Side-chain changes in a nanobody designed against a NadR/Ttd14 AAA protein

The target was a NadR/Ttd14 AAA domain-containing protein from Alphaproteobacteria, possibly a single domain of it. Its site spanned helices and loops, mixing hydrophobic surfaces with charged side chains.

Target sequence: MIMHADNLFIITGGPGAGKTTLLEAASAAGIRVGQEAARAIIQSQTAIDGPAVHWRDKALFAELMLDRDIQTFQALSASSEAALNDRGIPDLVAYARMFPLAYDAHFRRAAELYRYNPIVFFAPPWREIFVTDAERIEGWEHAVSVYAPMRDVYAELGYRIVELPKVPVAERLAFVRDVIANA

Starting nanobody (VHH): DVQLVESGGGLVQPGGSLRLSCAASGFTFSIYIMSWFRQAPGKEREFIGAIEVGSGKTYYAVSEKGRFTISRDNSKNTLYLQMNSLRPEDTAVYYCAAVGRLGGTIDIFSLEYWGQGTLVTVSS

Folding the sequences together gives this model.
């Protein structure tokens, strides 16, 4: 049975595009925010010398992220109050495309079963806020390169992509609130 | 252009030791998590260990703990793997990998680089 959480809006995008700053501002303004799984898993796994991190065991890392994302979906969909989700299950479908795993069919099945609001916010590559150092030249090209494949995954899954404007965070938050209010 | 070049592989007798190096160029080595992997013929690539940025904290696969030591020299942009008490089962191609931080954190779409590998053969 397909599960619909029309109150859950995904915010996603490549690295260094201001997503974290926006979500911090949203949380400070009292909007519920579902946390992305990767940072929490990395912290808990490194504390126990566990293998389930990107640079050790991508398959196990992906399994833990999927389970956490499903739990977050279920917890936040339990009420009708709007929430912003920091990435979502479709991001794991994109992950599996970039870093092929021995078994990945269940990521797509989960993305089809657990349905967020059809509107997904994408933070586009934004050169002016991308941190500048030697790493940033290679990091910028990478951030640009992951954007379109991520959008393709969301489009294939039937989501409507809304690109965030390249404006200061307060205006970005106002844009997001307007879109949610008119949904 | 990003390069990771492993060296130091070769033929070694069981019980012997070998030190592998991974020379890095084209990126800011000191802010990448560095890892060693290996792939034996007909097997999937397996994690050996990693060394974090800053603290230099190391992590090892359980089977490798006590025999292998990972270190890095940020002034030389070089990652090392000291392998002791080598066994025939350690025969594999050894790879180094780098995972970059973008925006000060590791993202699920983190940038990574891989070397071409160096062959280690443990045989009497």
């Amino acid at each position: 049975m397909i599960m619909h959480a029309d109150n859950l809006f995904i915010i996603t995008g490549g690295p260094g595009a201001g997503k974290t700053t926006l979500l911090e501002a949203a949380s400070a303004a009292g909007i519920r925010v579902g946390q992305e799984a990767a940072r929490a898993i990395i912290q808990s796994q490194t504390a126990i010398d566990g293998p389930a991190v990107h640079w050790r065991d991508k398959a196990l890392f992906a399994e833990l992220m999927l389970d956490r994302d499903i739990q977050t979906f279920q917890a936040l969909s339990a009420s009708s109050e709007a929430a912003l989700n920091d990435r979502g299950i479709p991001d794991l479908v994109a992950y599996a495309r970039m870093f092929p795993l021995a078994y990945d069919a269940h990521f797509r099945r989960a993305a089809e079963l657990y349905r967020y609001n059809p509107i997904v916010f994408f933070a586009p590559p934004w050169r002016e806020i991308f941190v500048t150092d030697a790493e940033r030249i290679e990091g910028w090209e990478h951030a640009v390169s992951v954007y379109a494949p991520m959008r393709d995954v969301y489009a294939e899954l039937g989501y409507r992509i809304v690109e965030l404007p390249k404006v200061p965070v307060a205006e970005r938050l106002a844009f997001v609130r307007d879109v949610i209010a008119n949904a | 252009d990003v390069q990771l070049v492993e060296s130091g592989g070769g033929l070694v007798q069981p019980g012997g030791s070998l030190r592998l190096s991974c020379a890095a160029s084209g990126f800011t080595f000191s802010i990448y998590i560095m890892s060693w992997f290996r792939q034996a013929p007909g097997k999937e690539r397996e994690f050996i260990g990693a060394i974090e940025v800053g603290s230099g904290k190391t992590y090892y696969a359980v089977s490798e703990k006590g025999r292998f030591t990972i270190s890095r020299d940020n002034s030389k942009n070089t990652l090392y793997l000291q392998m002791n008490s080598l066994r025939p089962e350690d025969t594999a191609v050894y790879y180094c990998a780098a995972v970059g931080r973008l925006g000060g954190t590791i993202d699920i779409f983190s940038l990574e680089y891989w070397g071409q590998g160096t062959l280690v053969t443990v045989s009497s």

Every structure and binding outcome here came from computation, and none was measured. Numbering is sequential along each chain and follows no antibody scheme.

In the starting model, the binder's CDR3 supplied most of the interface. Its Ile108 and Phe109 lay against a patch that included target Met65, Tyr95, Met98 and Met150, while its Asp107 and Glu112 formed salt bridges with target Arg87 and Lys58. Binder Ile33, Val99 and Ile106 gathered around target Trp55. Each mutant was compared with the parent sequence, meaning the best design at that point.

K57L, in CDR2, was predicted to impair binding and was not kept. The binder's lysine had formed a salt bridge with target Asp49, whereas leucine found no lasting contact. Removing the positive charge beside that carboxylate was the likely cost.

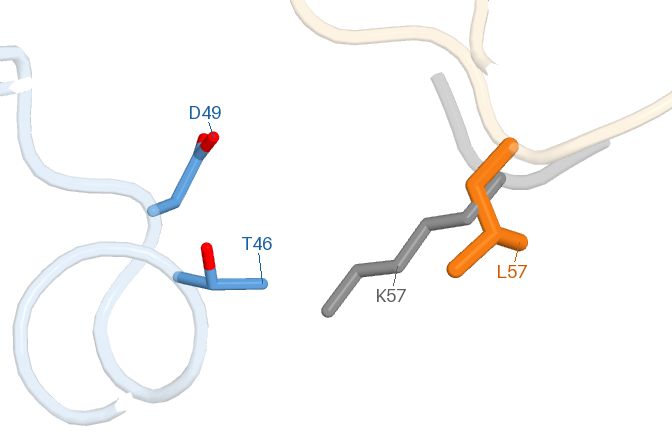
K57L beside target Thr46 and Asp49, with the old side chain in gray, the new one in orange and target residues in blue. Dashes in these pictures mark polar contacts in a single prediction; the text counts only contacts that most of the models share.

I106P, in CDR3, scored above the parent sequence and was carried forward. Isoleucine had rested against target Ile42 and Trp55, and proline lay against Ile42 and Arg39. That exchange offered no obvious advantage, but the ring may have restrained the loop in a suitable shape while preserving a nonpolar surface.

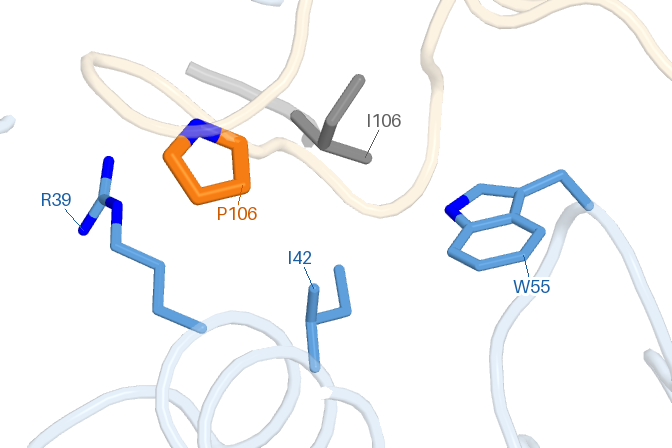
I106P with target Arg39, Ile42 and Trp55.

T28H, in CDR1, scored about level with the parent sequence and was not adopted. Threonine had made no steady contact, while histidine reached target Ala134 and Glu135. The binder also shifted, gaining CDR3 contacts with target Arg39 and Ile42 but separating its Leu111 from target Glu138. The gains and the loss may have cancelled.

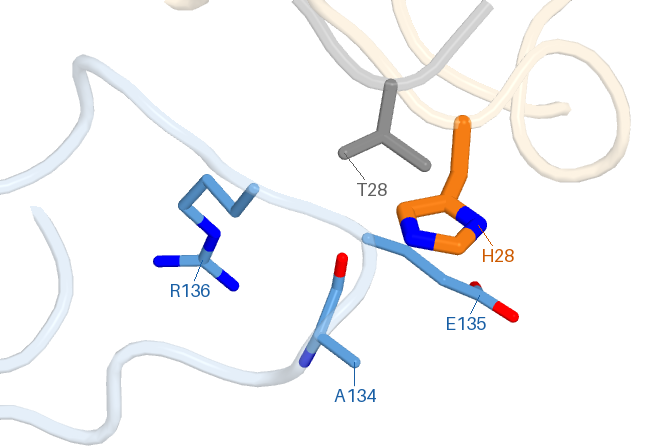
T28H near target Ala134, Glu135 and Arg136.

The CDR3 change I108V was computed to be unfavorable and was dropped. Valine still touched target Met65, Arg87 and Tyr95 but no longer reached Ala38, Phe61 or Asp91. Being one carbon smaller, it probably left this largely hydrophobic pocket underfilled.

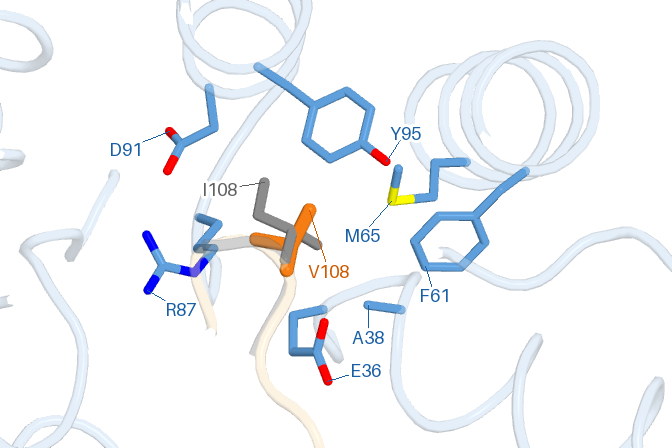
I108V among target Ala38, Phe61, Met65, Arg87, Asp91 and Tyr95.

A mutant combining I33M in CDR1 with L111I and Y113Q in CDR3 scored far below the parent sequence. Binder Met33 stayed on target Trp55. Ile111 gained a backbone hydrogen bond to target Glu138 but lacked leucine's contact with His142, and Gln113 met target Ile137 where tyrosine had only grazed Glu138. The binder moved, bringing CDR1 against Ile137 too. No single change could be blamed, and none was kept.

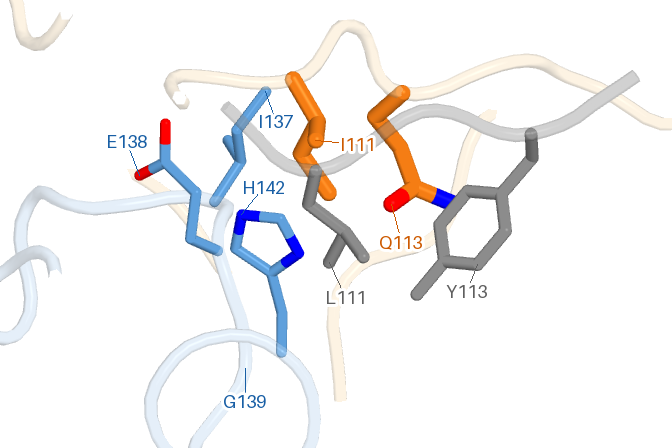
L111I and Y113Q beside target Ile137, Glu138 and His142.

With I31N in CDR1, the nanobody was less likely to bind, by the model, so the parent sequence stood. Isoleucine had leaned on target Ala134, whereas asparagine only brushed Glu135. A polar amide was presumably a poor substitute at this small nonpolar contact.

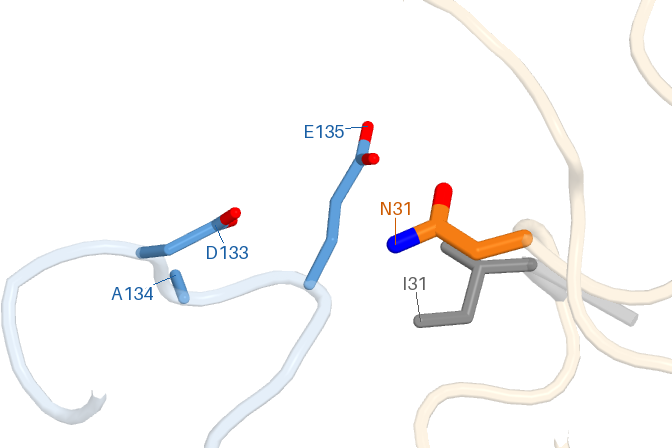
I31N near target Asp133, Ala134 and Glu135.

E112V, in CDR3, was predicted to destabilize the complex severely and was rejected. The salt bridge to target Lys58 disappeared, and valine made only a glancing contact with target His54. The binder settled differently, with its Val2 and Phe27 against target Ile137, which suggested that the charge pair had helped fix its orientation.

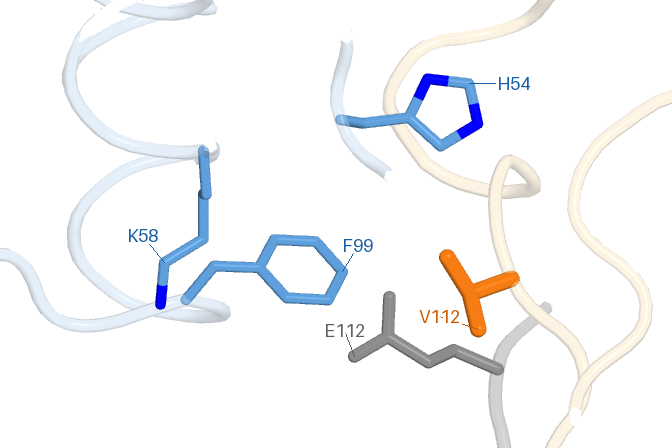
E112V with target His54, Lys58 and Phe99.

Together, S35W in CDR1 and I108M and E112D in CDR3 were computed to be highly unfavorable and were discarded. In the parent sequence, Ser35 had skimmed target Trp55, Ile108 had occupied the pocket at target Met65, and Glu112 had paired with target Lys58. The mutant could not be placed reliably on the target, so its contacts were unknown. Crowding by tryptophan, a poorly fitting methionine and the shorter reach of aspartate were all possible causes.

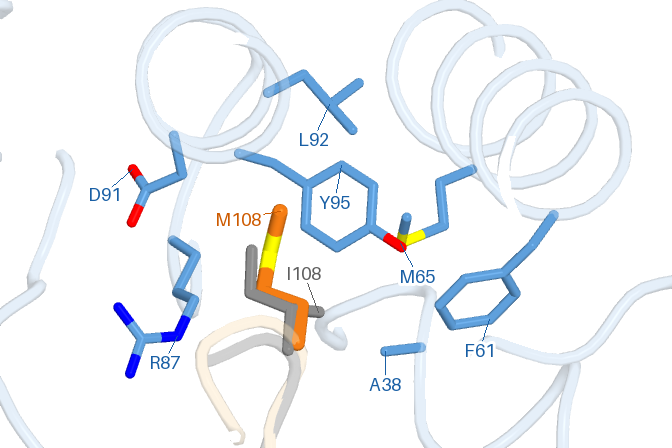
I108M with target Phe61, Met65, Arg87 and Tyr95.

I108L scored below the parent sequence, which was retained. Leucine kept target Met65, Arg87, Asp91 and Tyr95 and added Leu92, but like valine it lost Ala38 and Phe61. Since leucine and isoleucine are the same size, the pocket appeared sensitive to branching as well as volume.

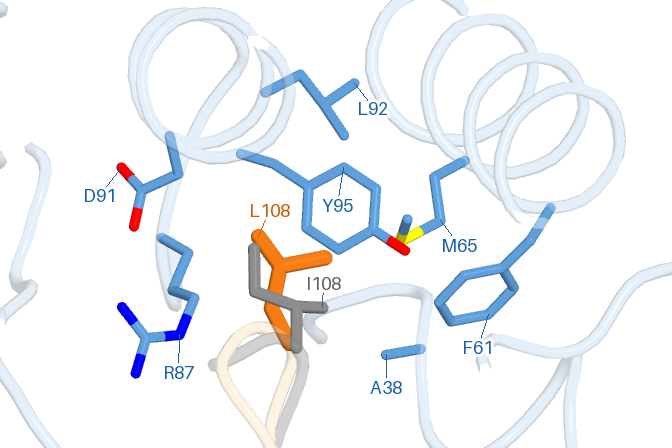
I108L among target Ala38, Phe61, Met65, Leu92 and Tyr95.

The CDR1 pair T28H and F29S was predicted to improve binding, and both entered the parent sequence. Neither original residue had touched the target consistently. His28 now lay against target Arg136, while Ser29 still had no partner. Elsewhere, binder Tyr32 gained a hydrogen bond to target His54, and binder Ile108 lost target Arg87. Because T28H alone had been neutral, F29S seemed to matter, by itself or with the histidine, perhaps by letting CDR1 rearrange.

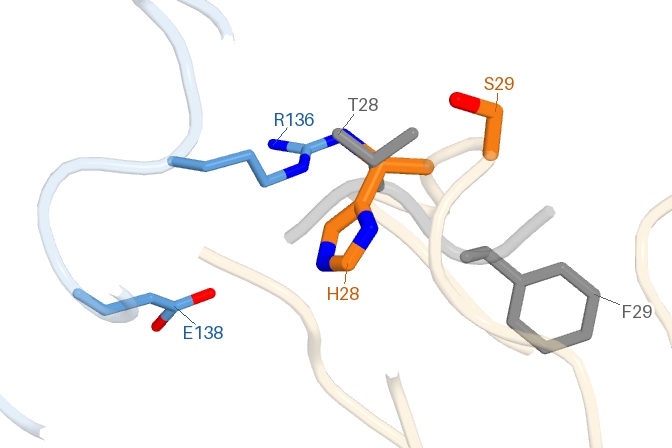
T28H and F29S near target Arg136 and Glu138.

S110P, in CDR3, was predicted to stabilize the complex and was kept. Serine had sat at the edge of contact with target His54 and His142. Proline pressed against His54 and made a backbone hydrogen bond to His142, and binder Ile108 regained target Arg87 and Asp91, although the recent His28 and Tyr32 contacts were lost. A stiffer backbone may have seated the hydrophobic stretch of CDR3 more firmly.

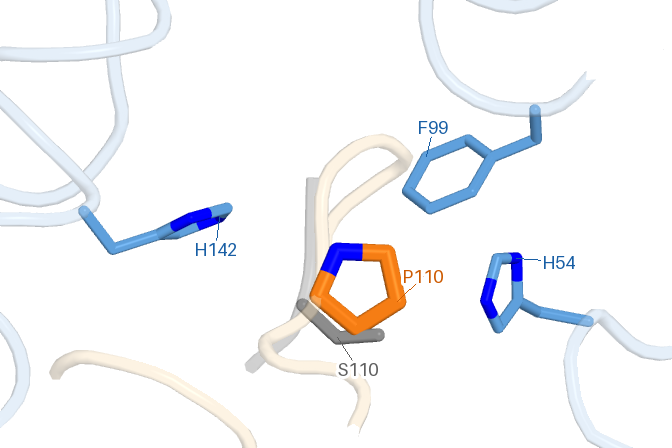
S110P with target His54, Phe99 and His142.

The CDR2 mutant E52Y was far less likely to bind, by the model, and was set aside. Glutamate had lacked a steady partner, and tyrosine gained a hydrogen bond to target Thr46. However, binder Ala50 and Tyr59 came off target Trp55 as Tyr32 moved onto it, and binder Ile108 lost target Asp91. The bulky ring may have disturbed its neighbors, though the contacts did not fully explain so large a drop.

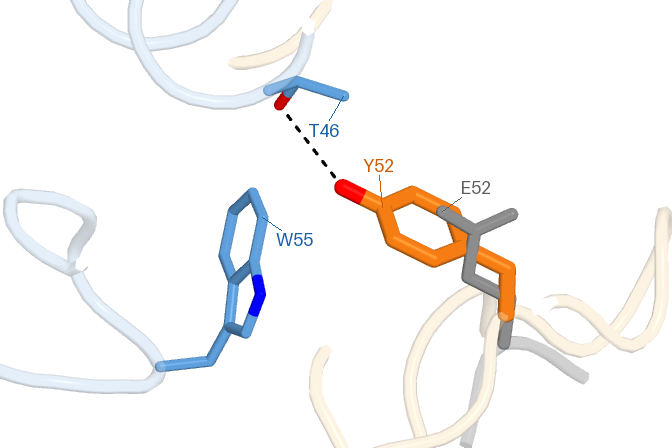
E52Y beside target Thr46 and Trp55.

Combining I33A in CDR1 with V99I and G103F in CDR3 was predicted to impair binding, leaving the parent sequence in place. Ala33 and Ile99 both stayed on target Trp55, and Ile99 added target His54. Where glycine had made no stable contact, Phe103 covered target Pro15, Gly16, Phe130 and Val131. Binder Phe47, Ala50 and Tyr59 left Trp55 while Tyr32 and Ser35 engaged it. These contacts did not reveal which change was costly.

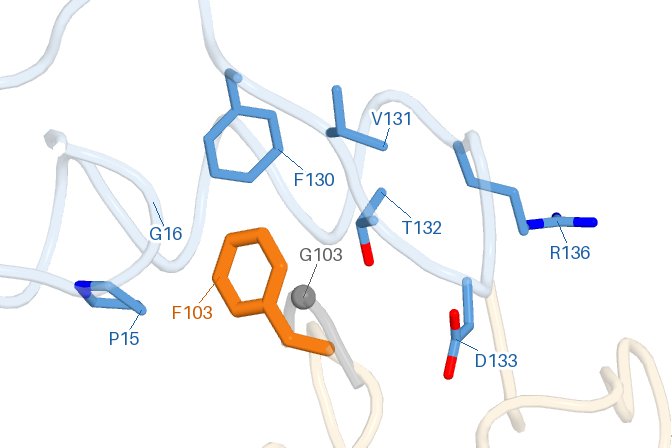
G103F with target Pro15, Gly16, Phe130 and Val131.

The mutant carrying I33A, E52Y and the CDR3 change R101Q scored far below the parent sequence and went no further. Ala33 remained on target Trp55, and Tyr52 packed and hydrogen-bonded with both Trp55 and target Thr46. Binder position 101 had no steady contact before or after. Since E52Y had fared similarly alone, it was the likeliest cause, despite its added contacts.

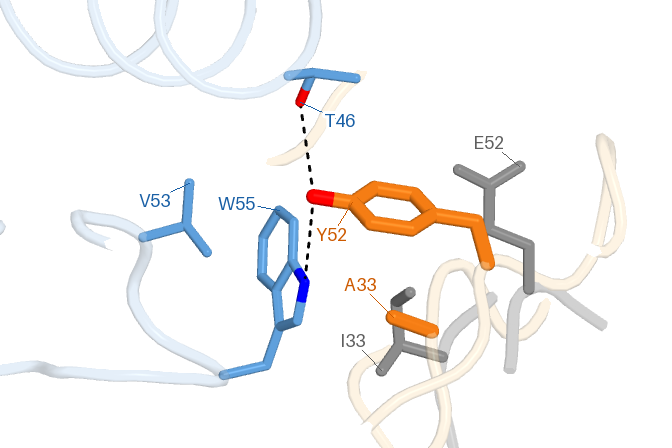
E52Y and I33A near target Thr46, Val53 and Trp55.

I33A with the CDR3 changes G100V and G103F was computed to be favorable, and this mutant became the parent sequence. Phe103 again covered target Pro15, Gly16, Phe130 and Val131, Ala33 stayed on target Trp55, and the same exchange of binder residues occurred around that tryptophan. Val100 lightly touched target Glu138, where glycine had no partner. An aromatic ring plausibly suited the nonpolar loop patch, but I33A and G103F had also appeared in the unfavorable mutant with V99I. The difference therefore lay in keeping Val99, adding Val100, or both, possibly through the shape of CDR3.

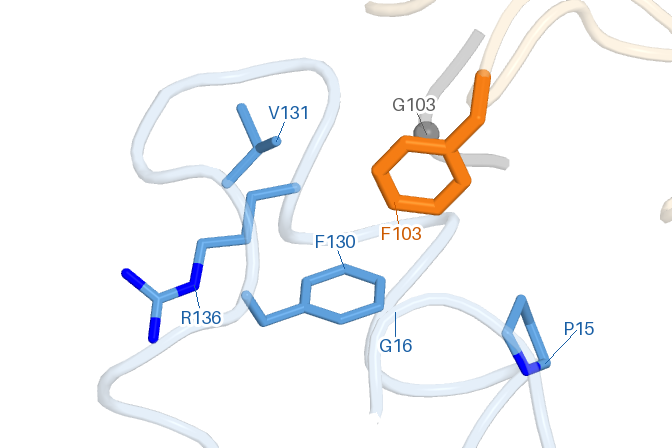
G103F beside target Pro15, Gly16, Phe130, Val131 and Arg136.

H28K with S29Y, in CDR1, left predicted binding about unchanged, and neither was adopted. In the parent sequence, His28 now touched target Ala134, and both His28 and Ser29 hydrogen-bonded to target Glu138. Lys28 instead lay against target Arg136, and Tyr29 hydrogen-bonded to the backbone of target Arg136 and Gly139, while binder Phe109 lost target Arg87 and Asp91. This part of the site seemed to accept alternative polar arrangements.

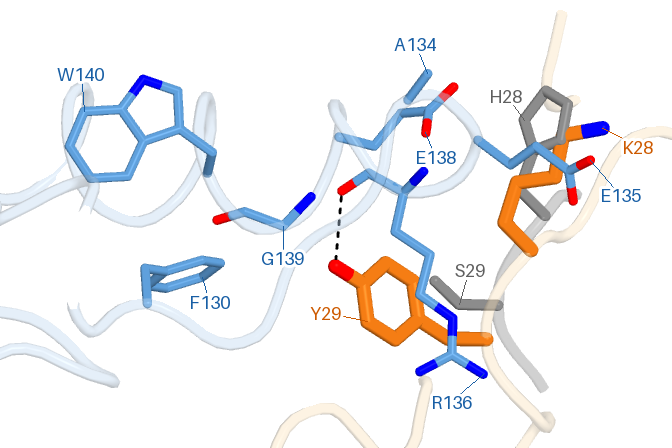
H28K and S29Y near target Ala134, Arg136, Glu138 and Gly139.

The best design overall carried T28H, F29S, I33A, G100V, G103F, I106P and S110P. It scored far above the starting nanobody, and its interface was predicted with confidence.

Final sequence: DVQLVESGGGLVQPGGSLRLSCAASGFHSSIYAMSWFRQAPGKEREFIGAIEVGSGKTYYAVSEKGRFTISRDNSKNTLYLQMNSLRPEDTAVYYCAAVVRLFGTPDIFPLEYWGQGTLVTVSS

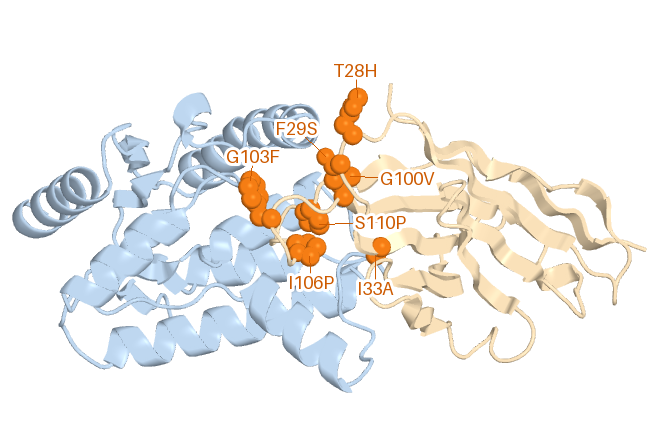
The whole final complex, with the target in pale blue, the binder in pale orange and side chains that differ from the start as orange spheres.

For this target, the predictions favored a hydrophobic CDR3 core flanked by acids. Binder position 108 preferred isoleucine against target Met65 and Tyr95, and Glu112 paired with target Lys58. Binder Phe109 on target Met98 and Met150, and Asp107 opposite target Arg87, also carried the interface, though neither was varied. Prolines were favored at binder positions 106 and 110, as was Lys57 facing target Asp49. Binder Phe103 on the target's Pro15 and Phe130 loops was supported only together with Ala33 and Val100, and His28 only together with Ser29.

The predictions argued against replacing binder Lys57 or Glu112 with nonpolar residues, and against valine or leucine at 108, asparagine at 31 and tyrosine at 52. They favored preserving the salt bridges and the fit of the core, whereas added contacts alone were an unreliable guide.